Designing a minibinder against a DNA mismatch endonuclease

The binder covered a mostly helical surface near the C-terminus of DNA mismatch endonuclease (patch repair protein) from Actinomycetes. Hydrophobic side chains lay among charged ones there, with loops at either end. The 67-residue binder met this surface with two helices and a short tail.

Target sequence: MSTDQPVPRDEGVSRRMRSQREFDTGIEVTLRKLLWNRGLRYRVHAQVIPGTRRKVDLVFPRAKVAVFVDGCFWHGCPRHYTAPANNNSWWLKKVTVNRARDIDSFKRLRAANWRVIRVWEHQDLVLAADRIEVLVRAGGKLDM

Starting binder sequence: MSSSEEERRLLVFLTRLADVLWDAMQKVQDYQEERKRRGESTDRLDRIYEALKKIFPAVLRIARKLI

The predicted pose of the binder on its target:
């Protein structure tokens, strides 16, 4: 989760940004609990993206599975994306930077034979965990 | 072809099927949101989503048997 936040112009914007951060943190924690309860052991916030210091939310190093848990607000989900009424250009710039960084990160990981999974806040976390479990347990059998 | 390779190919296929189902579920959610914005009923899409939601984990359970 990024901690880089703007200086709010008014209380409405500040409250909205705090609420979104708390929601995003809760989704990642929920997914981690689901994976842990299934016996899956991950590393969190691991620096595994080649040539960068960027961190991946959840990784399974032996299976080479990288999981990004993305809020629709910060990463610009096309369907659930809502621009704030205030500080719109700052927010658009932040979303644009995040999307470009994500594209580069996914490309680097895939070139290093990692499977990359993005889990958006609007997706069913139980089903996402089911999908992650199969990919992690299958490991190298999926390489072809 | 060996039995091990046959099962691996089935696992790859079932994983791809699960990916297609995952994408379909997301597309149905997109349409649900569009209808909500237009003030339209999503009842039919809800039923389609629930059907996919039963099929998706079943495909994954079958794939797990090949791991």

All structures here were computed, and every verdict rests on a predicted interface score, with no affinity measured. Each candidate was made from, and compared with, the best design so far, called the baseline. Edited positions always belong to the binder.

1. The first candidate combined L to T at position 11 with E to L at position 34, both in the first helix. L11 had packed against target K141 and L142, while E34 had no steady contact. Predicted binding was much weaker. T11 only grazed L142, and L34 found no partner. Threonine probably covered less of the target than the longer, nonpolar leucine, although the two edits were not separated.

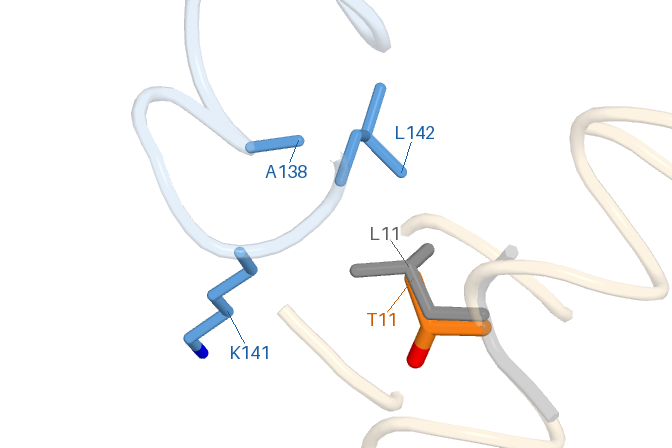
L to T at position 11 near target A138, K141 and L142, with the old side chain gray, the new one orange and target residues blue. Here and below, any dashes link polar atoms that lie close in one sampled model; a bond that most other predictions lack is treated as absent in the text.

2. L to R at position 60, in the second helix, came with I to F at position 67, in the tail. L60 had rested on target D130, R131 and V134; I67 had covered V134, R137 and A138, with a backbone hydrogen bond to K141. The candidate ranked far lower. R60 formed a salt bridge with D130 but left V134 and approached the like charge of target R38, while F67 touched only K141. Lost hydrophobic packing at either position may have outweighed the new charge pair.

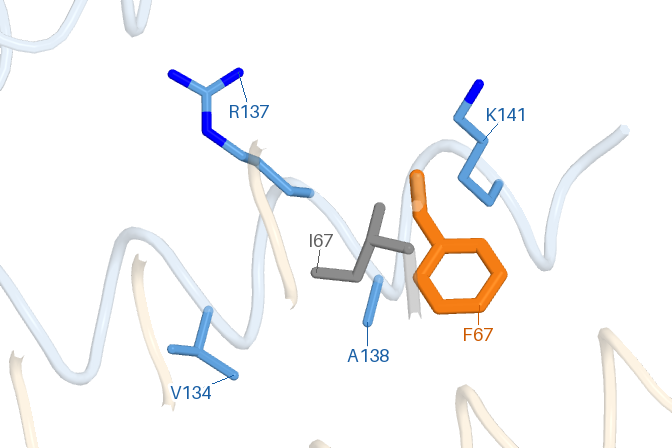
I to F at position 67, with target V134, R137, A138 and K141.

3. This candidate paired R to Y at position 8 with L to N at position 60. R8, early in the first helix, had hydrogen-bonded to the backbone of target K141 and packed on K141 and M144; L60 had covered D130, R131 and V134. The modelled interface deteriorated sharply. The binder could not be placed reliably, so no contacts were available to show which edit was responsible.

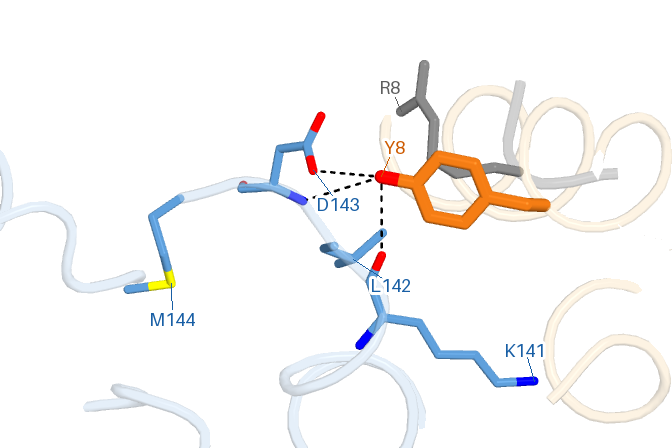
R to Y at position 8, with target K141, L142, D143 and M144.

4. Q to N at position 29 shortened a first-helix side chain that had just brushed target H122. The ranking held about level. N29 lightly touched R79 and H122, and binder D30 lost its packing and salt bridge with R79. That charge pair apparently contributed little. The baseline stayed.

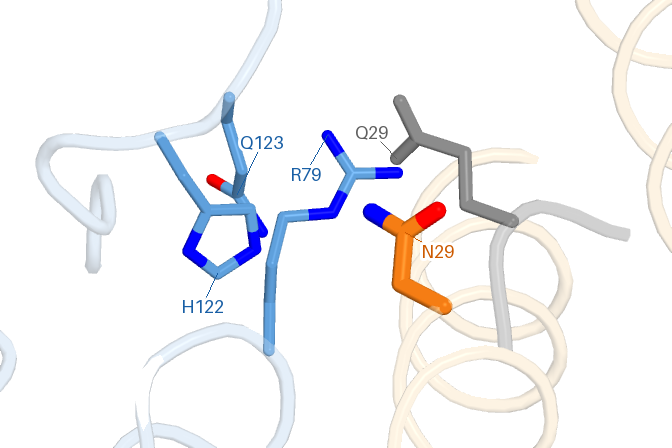
Q to N at position 29, with target R79, H122 and Q123.

5. F to R at position 56 replaced a second-helix ring that had packed on target L127 and R131. Predicted affinity fell steeply, and no dependable binding arrangement emerged. Arginine would plausibly have removed a flat hydrophobic cover from L127 while bringing a positive charge close to R131.

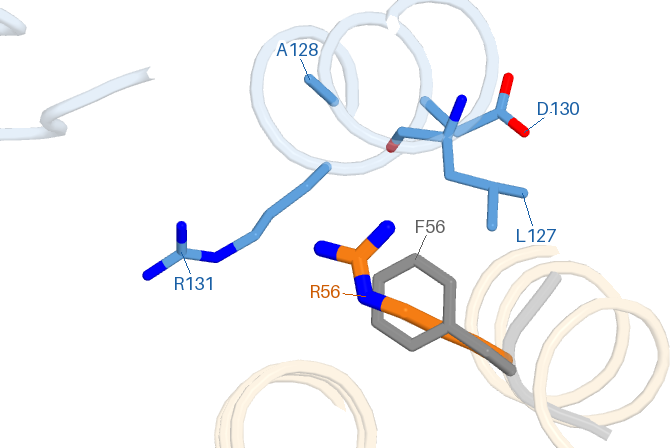
F to R at position 56, drawn on the baseline's pose with target L127, A128, D130 and R131.

6. E to D at position 34 accompanied I to W at position 67. E34 had no lasting partner, whereas I67 had touched target V134, R137, A138 and K141. The candidate was far inferior by the score. D34 gained a salt bridge with R79. W67 kept V134 and R137 but lost A138, and the backbone bond to K141 passed to binder L66. As in candidate 2, a ring may have fitted the tail site poorly, but neither aromatic edit was tested alone.

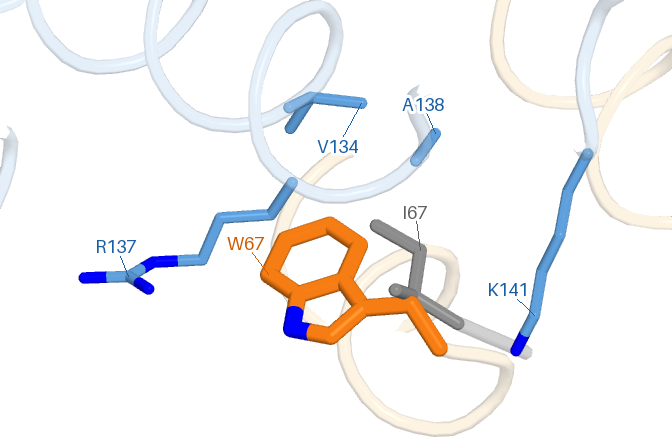
I to W at position 67, with target V134, R137, A138 and K141.

7. The edits were E to A at position 33 and K to V at position 53. E33, in the first helix, had packed on target H80, and K53, in the second, had formed a salt bridge with D124. Predicted binding was essentially unchanged. A33 scarcely reached H80, and V53 packed on L127. Either the old contacts mattered little or the new packing offset them. Neither edit was kept.

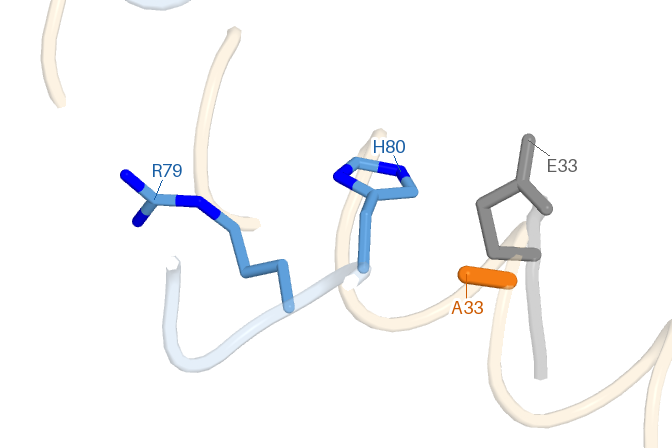
E to A at position 33, with target R79 and H80.

8. R to F at position 8 replaced the side chain that had bonded to the target K141 backbone and lain against K141 and M144. This candidate ranked lower. F8 packed on L142 instead, while binder V12 lost that contact and L11 shifted from K141 to A138. A ring probably could not match arginine's reach and polar tip, which would also fit the tyrosine in candidate 3.

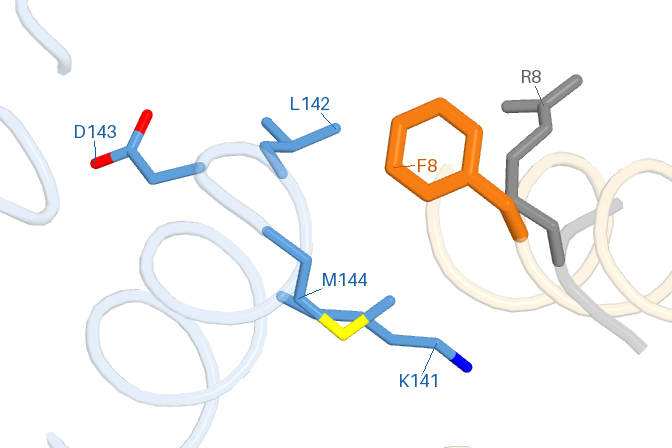
R to F at position 8, with target K141, L142, D143 and M144.

9. D to A at position 19, midway along the first helix, removed a salt bridge with target R131. The modelled interface improved. A19 hardly touched R131, but binder T15 gained packing on L135 and E33 on R79. Alanine favors helices and avoids the cost of stripping water from a carboxylate, so it may have let the helix settle better. This design became the baseline.

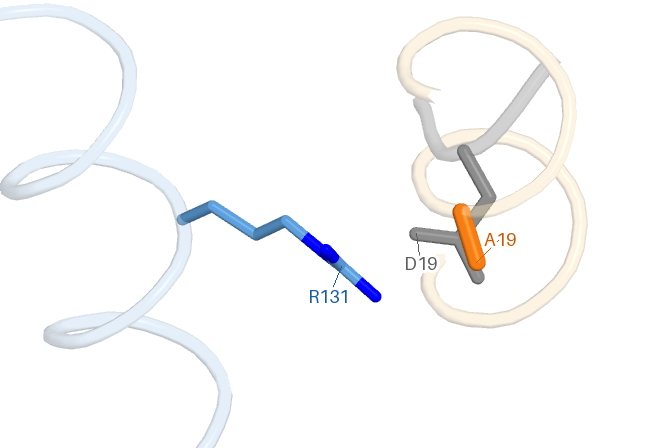
D to A at position 19, with target R131.

10. Next came D to V at position 30, in the first helix. D30 had paired with target R79 in the starting design but had no steady contact in the current baseline. Predicted affinity rose. V30 packed on P78 and R79, suggesting that the proline ring and the arginine's hydrocarbon stem suited a small nonpolar partner. The edit was carried forward with A19.

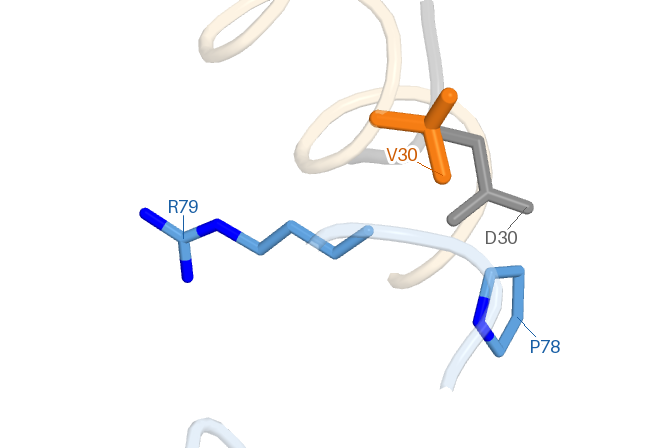
D to V at position 30, with target P78 and R79.

11. V to M at position 12 was combined with F to P at position 56. V12, in the first helix, had touched target L142, and F56 had covered L127 and R131. The candidate ranked far below the baseline, with no trustworthy placement on the target. Proline removes the aromatic ring and can disrupt a helix, making it the likelier cause given candidate 5, though methionine was never tested separately.

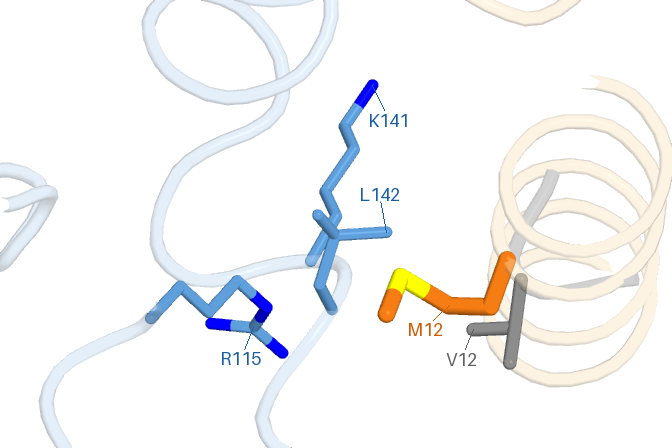
V to M at position 12, drawn on the baseline's pose with target R115, K141 and L142.

12. Q to N at position 26 came with P to K at position 57. Q26, in the first helix, had packed on target P78 and hydrogen-bonded to H122 and Q123; P57, in the second, had touched L127. The pair was superior by the score. N26 kept only the H122 bond, and K57 still packed on L127. Binder W22 gained a hydrogen bond to the target R118 backbone, Q29 packed on H122 and L11 on A138, while salt bridges to target D124 and E133 disappeared. Removing proline may have steadied the helix, or the shorter amide may have allowed a closer fit. Both edits entered the baseline, with the credit unresolved.

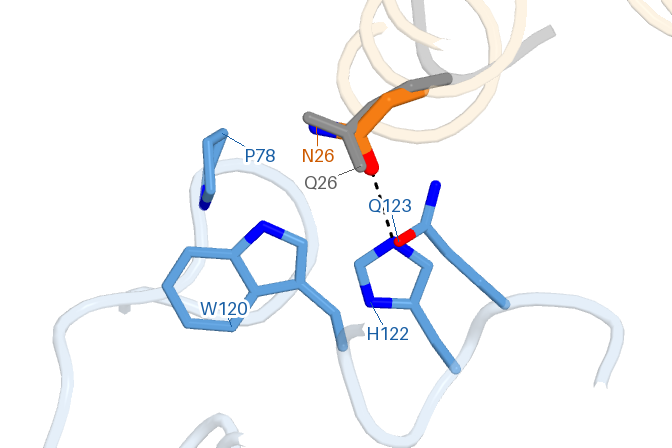
Q to N at position 26, with target P78, W120, H122 and Q123.

13. L to F at position 60 enlarged the side chain lying on target D130, R131 and V134. Predicted binding became far weaker. F60 kept D130 and V134 but traded R131 for E133, and binder W22 lost its bond to the R118 backbone. The ring may have shifted the whole binder. Together with the arginine and asparagine candidates, this suggested that the site needed leucine's shape as well as its hydrophobicity.

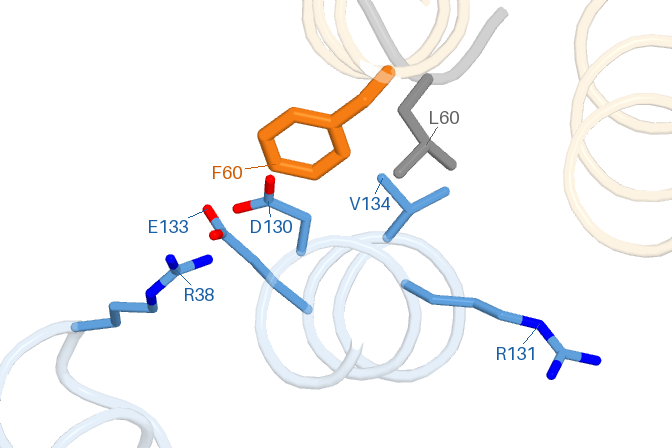
L to F at position 60, with target R38, D130, R131, E133 and V134.

14. K to E at position 27 reversed the charge of a first-helix residue with no steady target contact. Predicted affinity barely moved. E27 also found no partner, and the small contact shifts elsewhere had no evident net effect. The baseline was retained.

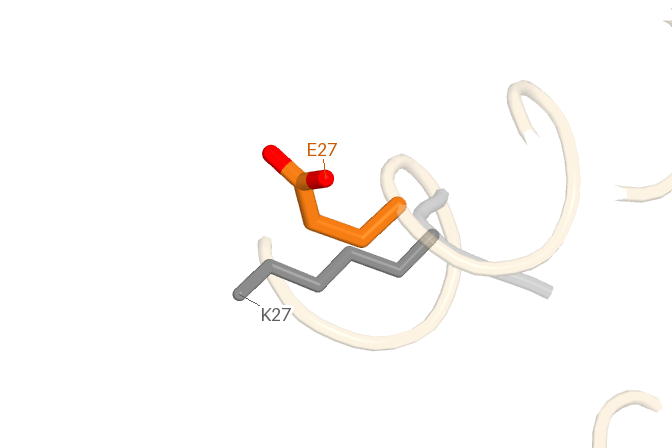
K to E at position 27, with no target residue close enough to draw.

15. V to Q at position 12 put a polar side chain where valine had packed on target L142. The modelled interface was about as good as before. Q12 preserved that packing and hydrogen-bonded to the L142 backbone, while binder R8 lost its bond to the K141 backbone. One bond may simply have replaced the other. V12 remained.

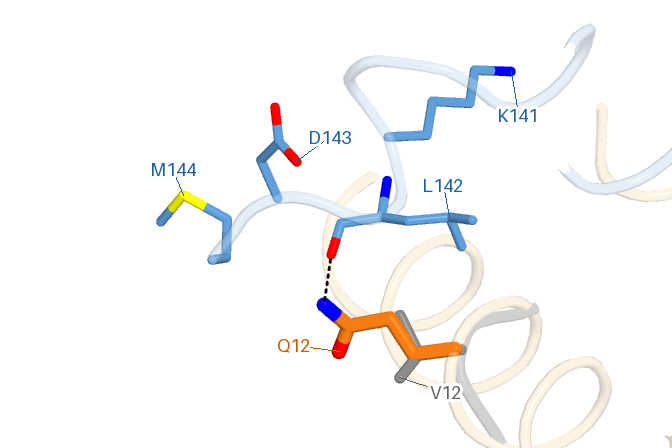
V to Q at position 12, with target K141, L142, D143 and M144.

16. Two first-helix edits came together, W to Y at position 22 and Q to R at position 29. W22 had bonded to the target R118 backbone and packed on Q123, L127 and A128; Q29 had packed on R79 and H122. The result was far inferior by the score. Y22 kept the packing and added R131, but bonded to Q123 in place of R118. R29 only skimmed H122, and first-helix contacts with K141, A138 and L142 were lost. Either the smaller ring or a positive charge near R79 could have unseated the helix.

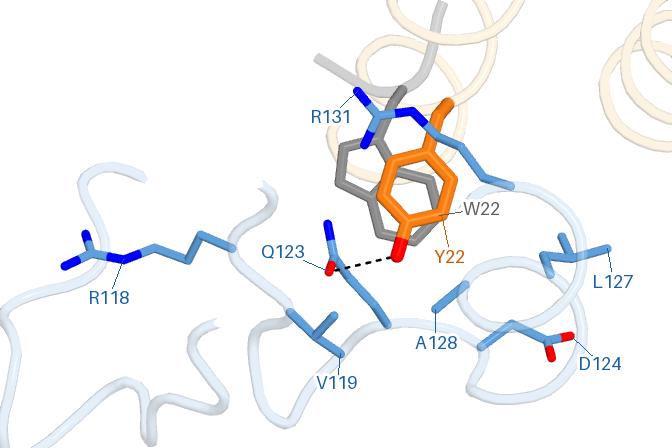
W to Y at position 22, with target R118, V119, Q123, D124, L127, A128 and R131.

17. Y to E at position 31 replaced a first-helix ring that had no stable target contact. The candidate ranked about the same. E31 likewise stayed clear of the target, which probably explained the tolerance, although binder Q29 lost its packing on R79. The edit was not adopted.

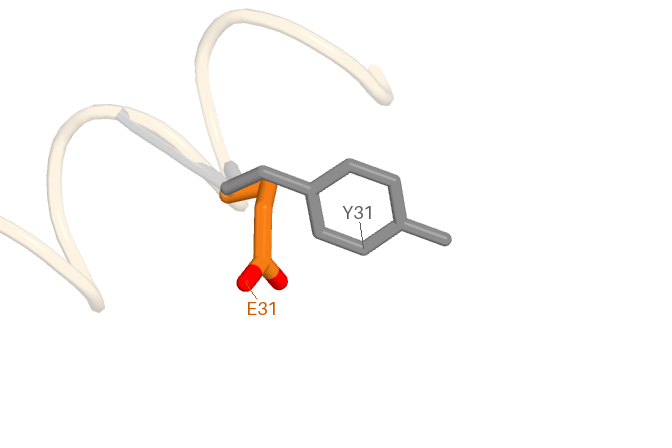
Y to E at position 31, with no target residue close enough to draw.

18. K to V at position 53 returned on its own, in a baseline where K53 packed on target L127 and no longer paired with D124. Predicted binding showed no real change. V53 also packed on L127, so lysine's hydrocarbon stem and valine appeared to do the same job. K53 stayed.

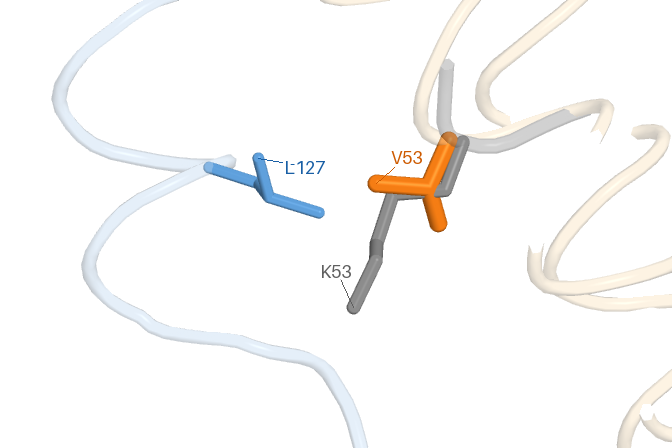
K to V at position 53, with target L127.

19. L to K at position 11 placed a charge where leucine had packed on target A138, K141 and L142. Predicted affinity dropped sharply. K11 made only glancing contact with K141, and binder I67 lost its backbone bond to that residue. Like threonine in candidate 1, lysine probably failed to cover this hydrophobic patch, and it may also have been repelled by K141.

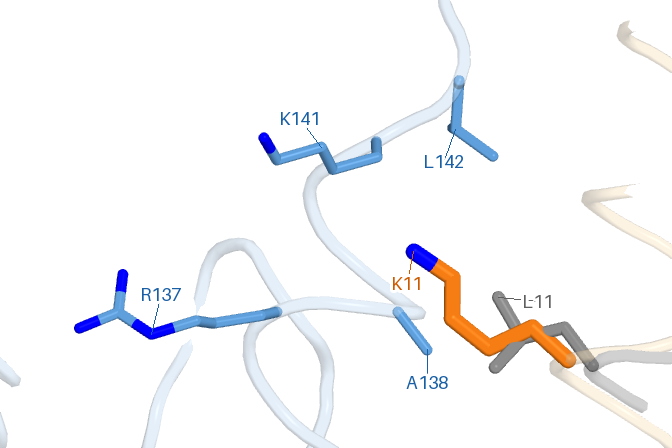
L to K at position 11, with target R137, A138, K141 and L142.

The best design overall was candidate 12, which carried D to A at position 19, Q to N at position 26, D to V at position 30 and P to K at position 57. It ranked far higher than the starting design, and its interface was predicted with confidence.

Final binder sequence: MSSSEEERRLLVFLTRLAAVLWDAMNKVQVYQEERKRRGESTDRLDRIYEALKKIFKAVLRIARKLI

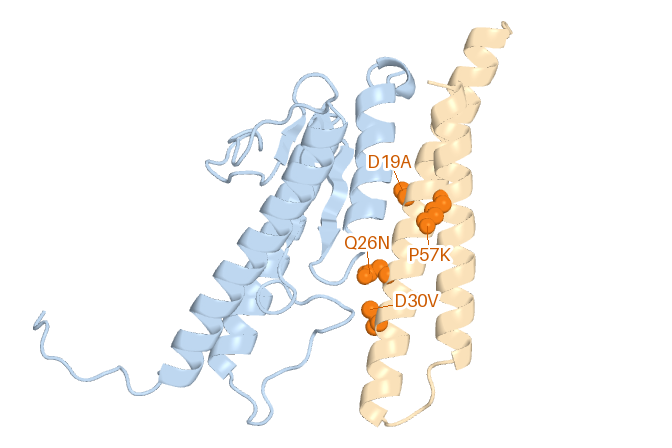
The final complex, with the target pale blue, the binder pale orange and the side chains that differ from the start shown as orange spheres.

The predictions favored well-fitted hydrophobic side chains along the target's helical surface. Single edits supported leucine at binder position 11 against target A138, K141 and L142, phenylalanine at 56 against L127 and R131, and leucine at 60 against D130, R131 and V134. Paired edits suggested, less firmly, keeping tryptophan at 22 for its packing and its bond to the R118 backbone, and isoleucine at 67 over V134, R137 and A138.

Around that core, the predictions favored arginine at binder position 8 beside target K141, alanine at 19 near R131 and valine at 30 against P78 and R79. Asparagine at 26, bonding to H122, and lysine in place of proline at 57 were favored as a pair. Positions 12, 27, 29, 31 and 53 tolerated the single edits tried. The changes to avoid were polar or charged side chains at 11, 56 and 60, aromatic rings at 8 and 60 and probably 67, and probably proline within the second helix. Salt bridges were a poor guide on this surface, where the predictions favored preserving close packing over adding charge pairs.